# A minibinder against a TPR repeat-containing protein

The target is a TPR repeat-containing protein from Gammaproteobacteria.

Target sequence: MSGWKEQIIQLQNEGNWHTMLQLAKRWTEAKPRNATAWYAVGVASHQLGEYNQSSDAFQRSLKLDPDNAQTWANLGAVYSCFEEYEKAIEVYETAVKKAPKDADILLCLGRAYLAVKRHHKKFGPVLEKLTGMAPEKAMR

Starting binder: EEEEEEREFMYEALRRANEKVFDPESIKKIKRAAFEEFDEGEDDRDENGQPLTPEERERLIRRLEEFFERFERVAEILLRQREERLRRRRRRRR

Backbone model:
């Protein structure tokens, strides 16, 4: 029988979020100090639109593993779904500090800066970073 | 390895979240809101605290449009490049 993580990965690939959430919750009951188990609850909850449960799960994961840039970024995505862009920016900026060359995180942060007028000045530098990661000629 | 597999799992989850964030309707909403908020900001001021002239406003609006266009293009390219890297990694695991 496959382990917890292998089963969770398969369910994620299938888009079976309800079953993924059920299994991930059992994983947290069996291994409450496993940051990846809480991350999985957060992911499945997010895909199901259960945003309060998702943010709680990601925060629990971050208490156990505070240096995980992907978890900070996923928390930001949840806040963006609430249109809580100021909170999203806060956690996305933390994620960028942890993984400054992660294009997916920079894209999320850039979008959040565009959503809040007072942060538009911060968008330009992010766009320059992203542009440098993409070949200039491929952009024509 | 188990550590690499976990990183792929976490990376895939963020990729899926990004697909929702970069949905065309979502981007269109943000563009509309950004330009509406900019139009409503008659008290917008330059670095010296003076109100923007109509010409200065026009230039900022054009720059914002260019920012959105560049951002959408860069996002498309980077997401495509990531998919190509993932395909190469899957082949090499064999």
């Amino acid at each position: 029988m496959s382990g917890w993580k292998e089963q969770i990965i398969q369910l994620q690939n299938e888009g079976n979020w309800h079953t993924m959430l059920q299994l991930a919750k059992r994983w947290t009951e069996a291994k409450p100090r496993n940051a990846t188990a809480w991350y999985a609850v957060g992911v499945a909850s997010h895909q199901l639109g259960e945003y309060n449960q998702s943010s709680d799960a990601f925060q629990r994961s971050l208490k156990l593993d505070p240096d995980n840039a992907q978890t900070w970024a996923n928390l930001g995505a949840v806040y963006s779904c609430f249109e809580e862009y100021e909170k999203a920016i806060e956690v996305y900026e933390t994620a960028v500090k942890k993984a400054p060359k992660d294009a997916d995180i920079l894209l999320c942060l850039g979008r959040a800066y565009l959503a809040v007028k007072r942060h538009h000045k911060k968008f330009g530098p992010v766009l320059e970073k992203l542009t440098g990661m993409a070949p200039e000629k491929a952009m024509r | 390895e188990e550590e690499e597999e976990e990183r792929e799992f976490m990376y895939e989850a963020l990729r899926r979240a990004n697909e929702k964030v970069f949905d065309p309707e979502s981007i269109k909403k943000i563009k509309r809101a950004a330009f509406e908020e900019f139009d409503e900001g008659e008290d917008d001021r330059d670095e010296n605290g003076q109100p923007l002239t109509p010409e200065e406003r026009e230039r900022l609006i054009r720059r914002l449009e260019e920012f959105f266009e560049r951002f959408e293009r860069v996002a498309e390219i980077l997401l495509r490049q990531r998919e190509e890297r993932l395909r190469r990694r899957r082949r090499r695991r064999r």

Nothing here is measured in a lab: every structure and every outcome is a computational prediction.

## The polar contacts

As for R70K, the binder is predicted to bind about as well as before. On binder helix 3, R70 lies against target L127, forms a salt bridge with E128 and hydrogen bonds to T131. Lysine gives up both polar bonds but rests against L127, T131 and M139, so a long side chain may be enough here. The starting binder remains the working design.

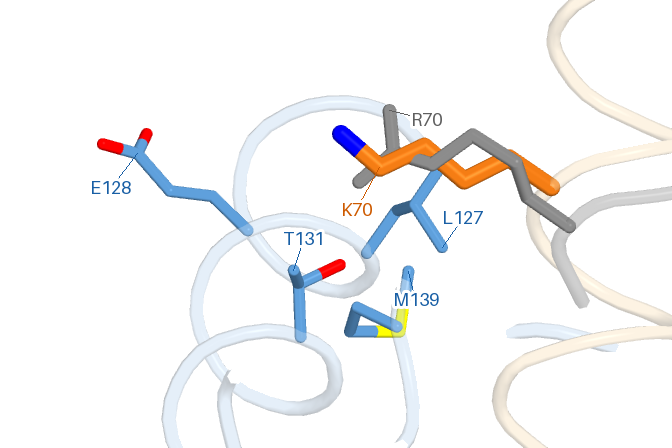
R70K near target L127, E128, T131 and M139, with the old side chain gray, the new one orange and target residues blue. In every panel, a dashed line is a polar contact in that particular model; a bond that most other predictions lack is treated as absent in the text.

The modeled complex suggests that E37K leaves binding essentially unchanged. This helix 2 residue hydrogen bonds to target K117 through its backbone, which lysine does equally well. That probably explains why reversing the charge is tolerated. E37 stays.

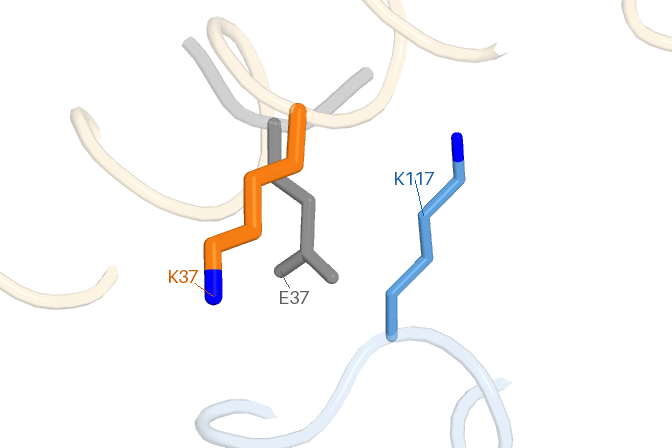
E37K beside target K117.

Introduced into this binder, S26Q is a predicted setback. The short serine on helix 2 hydrogen bonds to target R111, whereas the longer glutamine only grazes it. The lost bond may contribute, though new contacts form elsewhere and the cause is uncertain. S26 stays.

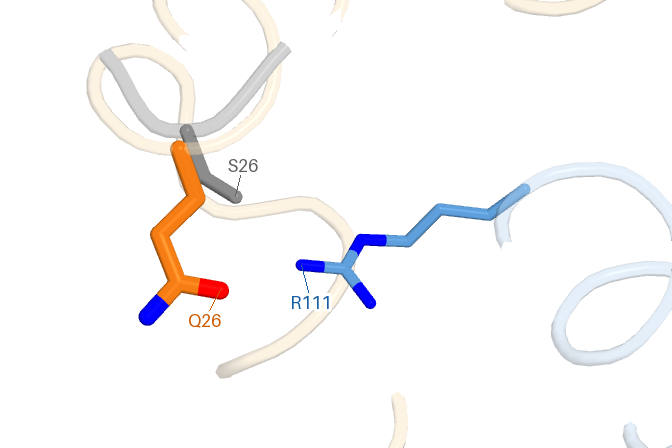
S26Q beside target R111.

With E12K/D44P, the binder is expected to bind worse. E12 on helix 1 only brushes target Q12, while D44, in a loop, forms a salt bridge with target K117. Proline removes that charge and restricts the backbone, but the variant cannot be placed reliably, and neither substitution can be blamed alone. Both are dropped.

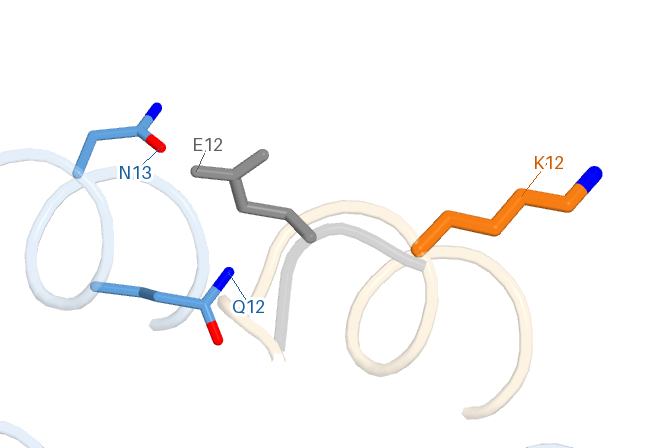
E12K near target Q12 and N13, overlaid on the working design's pose.

The model suggests that R82Q makes little difference to binding. R82, toward the end of helix 3, forms a salt bridge with target D104, and glutamine makes no lasting contact. The bridge seems dispensable, perhaps because binder Y11 and N18 also hydrogen bond to D104 in the working design. The substitution is not adopted at this step.

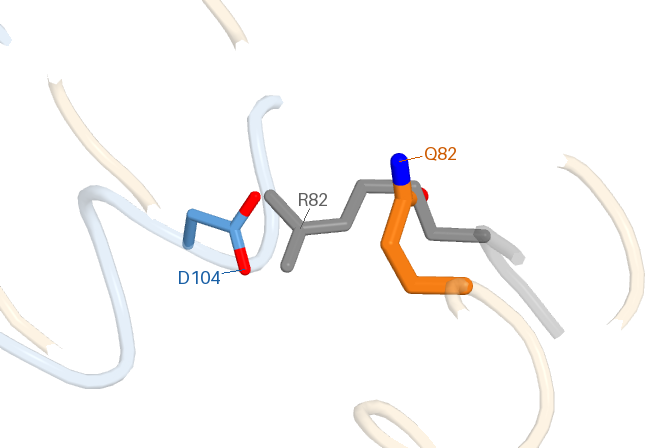
R82Q beside target D104.

E2Y is a setback for predicted binding. At the tip of helix 1, tyrosine turns a glancing contact with target K5 into a hydrogen bond, but the distant salt bridge between binder D44 and target K117 disappears. Removing a negative charge near K5 could also matter, though the contacts do not settle it. E2 stays.

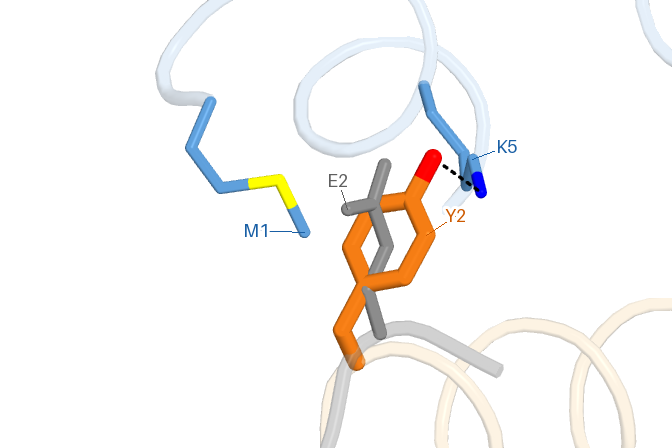
E2Y near target M1 and K5.

## Helix 3 and the surroundings of target R111

As for F68Y/A75V, the binder ends up with weaker predicted binding. Both helix 3 positions keep their target partners, L114 for residue 68 and L107 for residue 75. However, binder I30 loses L114 and binder L79 loses L107. The added bulk may disturb a close fit, but the two effects cannot be separated. Neither is kept.

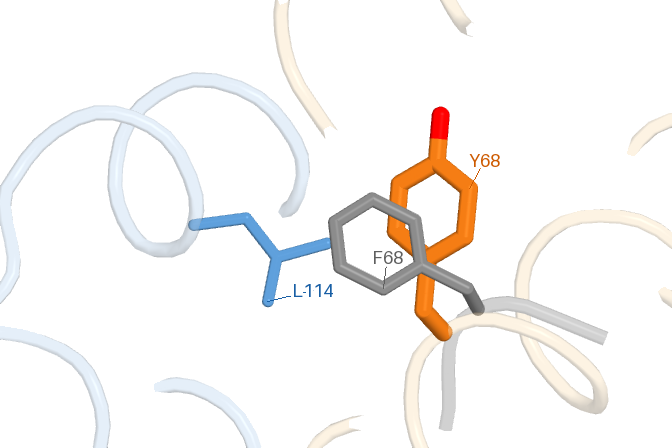
F68Y beside target L114.

The modeled complex suggests that V74A loosens binding. Valine fits against target L130 and M139, while alanine scarcely reaches L130. Removing two methyl groups probably leaves this hydrophobic patch underfilled, so V74 stays.

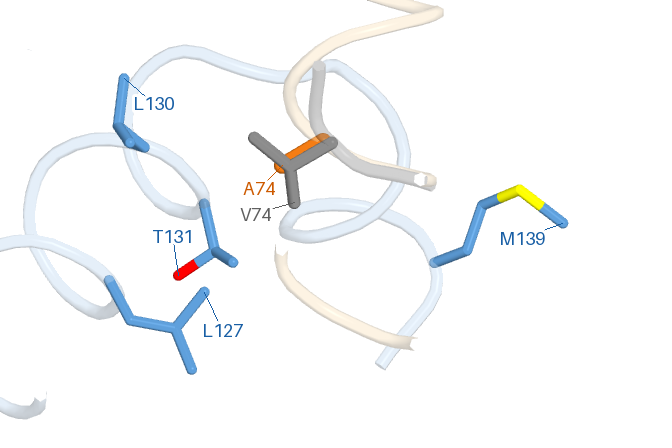
V74A among target L127, L130, T131 and M139.

Introduced into the working design, V21E is predicted to be neutral. Glutamate keeps this helix 1 position's packing and backbone hydrogen bond with target R111, and adds a salt bridge. Meanwhile, binder S26 loses its bond to the same arginine, so one polar partner may simply replace another. V21 stays.

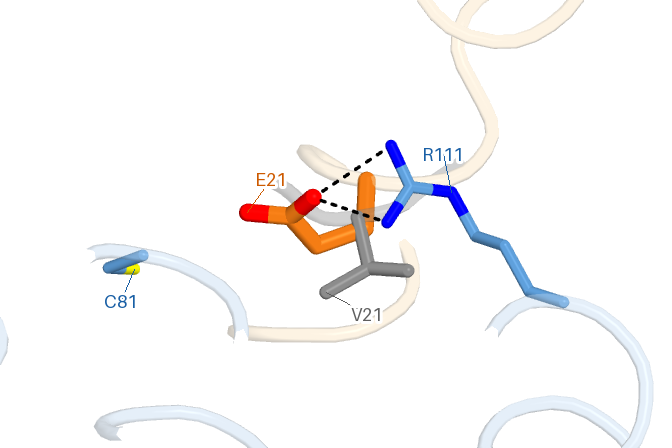
V21E near target C81 and R111.

With L78T, the binder is expected to bind far worse. Leucine nestles against target L130, M133 and A134, and with threonine the model finds no dependable binding arrangement. Threonine is shorter, more polar and less suited to a helix, so it probably fails to sustain a major hydrophobic anchor. L78 stays.

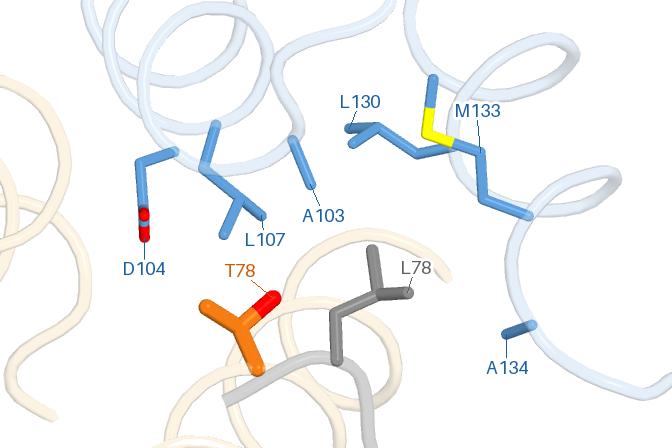
L78T near target L107, L130, M133 and A134, overlaid on the working design's pose.

The modeled complex suggests that F67E tightens binding. Phenylalanine lies against target F123 and L127, and glutamate keeps both contacts, presumably through its methylene groups. No new salt bridge appears, and binder V21, S26 and I30 lose interactions with target R111. The contacts do not explain the gain, but the ring is evidently unnecessary. This variant becomes the working design.

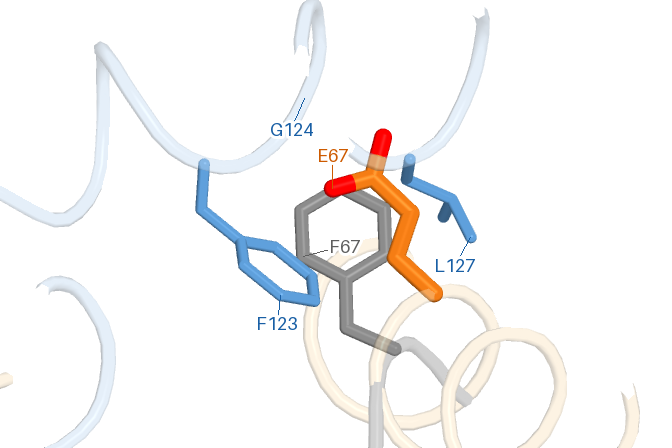
F67E near target F123, G124 and L127.

Introduced together, I27L/R82Q is a predicted improvement. Residue 27 on helix 2 only skims target R111 before and after, and Q82 gives up the salt bridge to target D104. Elsewhere, binder F9 reaches target T36, R16 bonds to the backbone of target Q12, and V21 regains its backbone bond to R111, suggesting a small reseating. R82Q alone was neutral, but before F67E was present, so the credit cannot be assigned. Both are carried forward.

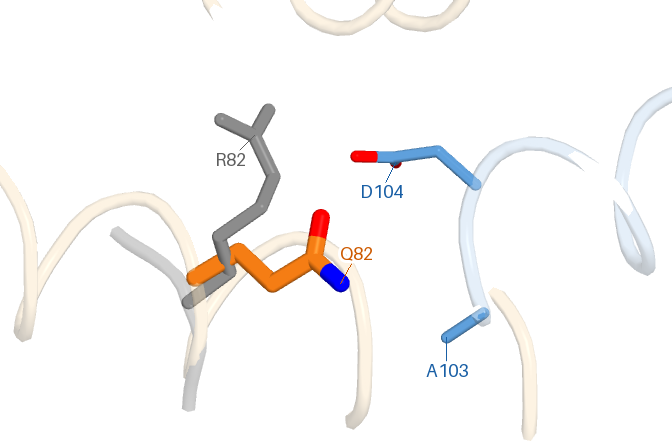
R82Q near target A103 and D104.

## Nonpolar side chains on helices 1 and 2

As for F9L, the binder ends up with weaker predicted binding. The ring on helix 1 fills a pocket lined by target I8, I9, Q12, M20, T36, Y39 and A40. Leucine reaches only I9 and Y39, and binder L14 also loses target A73 and N74. The pocket appears to need the ring's size and shape, so F9 stays.

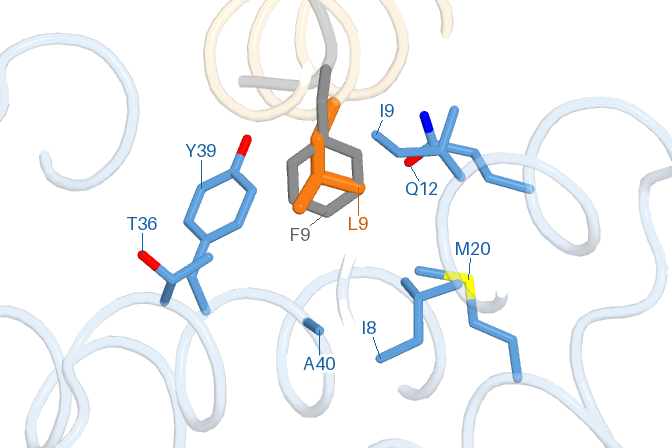
F9L among target I8, I9, Q12, M20, T36, Y39 and A40.

The model suggests that F38H weakens binding. In the working design, this helix 2 phenylalanine leans on target K117. Histidine trades that packing for a hydrogen bond, while binder L60 loses target H120. A more polar side chain may suit this spot less well, since an exposed hydrogen bond competes with water. F38 stays.

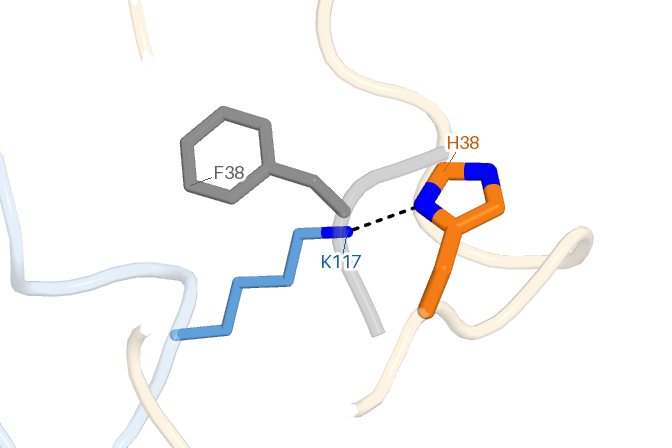
F38H beside target K117.

I30L is an improvement for predicted binding. Isoleucine on helix 2 contacts target R111 and L114 in the working design, and leucine extends this to A115. Its branch sits farther from the backbone, which may fit the surface better and also favors a helix. L30 joins the working design.

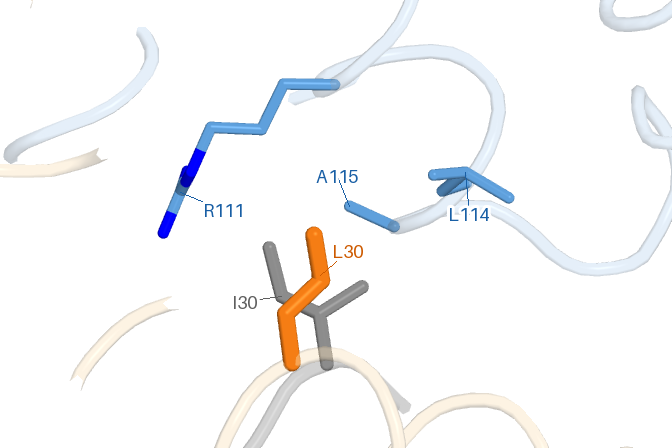
I30L against target R111, L114 and A115.

With F9V/L30N, the binder is expected to bind far worse. Valine only grazes target I9, Q12 and Y39, leaving the pocket largely empty. Asparagine keeps target L114 and A115 but loses R111, and puts a polar amide on a nonpolar patch. Binder L14 also loses target I105 and C108. The valine fits the pattern of F9L, but its share of the damage is unknown. Both are dropped.

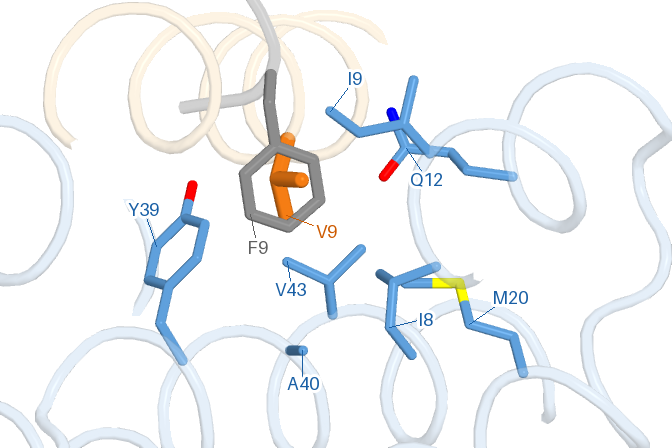
F9V among target I8, I9, Q12, M20, Y39, A40 and V43.

The modeled complex suggests that F38L leaves binding about the same. Leucine loses the contact with target K117 and just brushes H120. That contact therefore seems inessential, and the cost of histidine more likely reflects its polarity or shifts elsewhere. F38 stays.

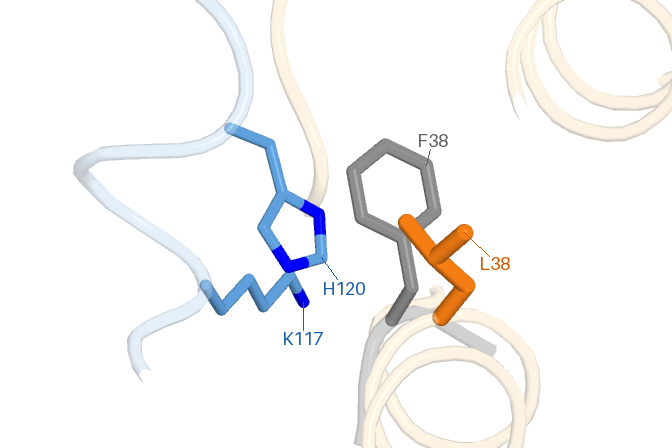
F38L near target K117 and H120.

## What the target wants

The best design carries I27L/I30L/F67E/R82Q. It is predicted to bind far better than the starting binder, and its interface is modeled with confidence.

Final binder: EEEEEEREFMYEALRRANEKVFDPESLKKLKRAAFEEFDEGEDDRDENGQPLTPEERERLIRRLEEEFERFERVAEILLRQQEERLRRRRRRRR

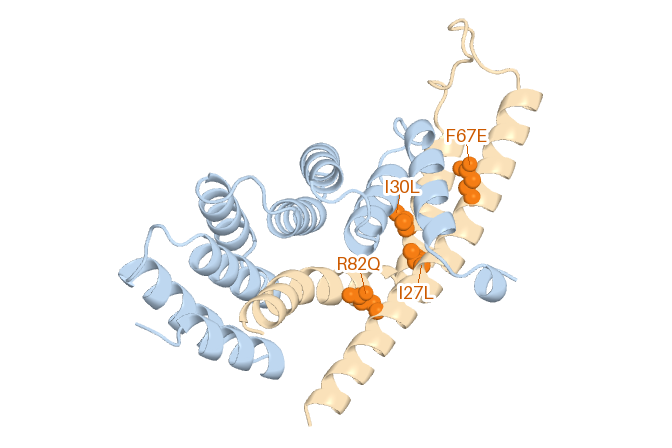
The final complex, with the target pale blue, the binder pale orange and the side chains that differ from the start as orange spheres.

The predictions favor well-fitted hydrophobic side chains on all three binder helices. Helix 1 needs a large aromatic residue at position 9, for the pocket between target I8, M20 and Y39. Helix 2 does better with leucine than isoleucine at 30, against target R111, L114 and A115. Helix 3 needs the nonpolar bulk of V74 and L78 around target L130. Binder L14 and F71 also make broad contacts, although neither is varied here.

The modeled periphery is more forgiving. Binder position 67 prefers glutamate to phenylalanine, 37 takes either charge, 38 accepts phenylalanine or leucine, and the salt bridges from 70 and 82 are dispensable. Serine is favored over glutamine at 26, and the I27L/R82Q pair is worth keeping together.

The predictions argue against shrinking the anchors at 9, 74 and 78, putting a polar residue at 78, or enlarging 68 and 75 together. They also give little reason to chase a single new polar bond, since those made by binder Y2, E21 and H38 bring no predicted gain.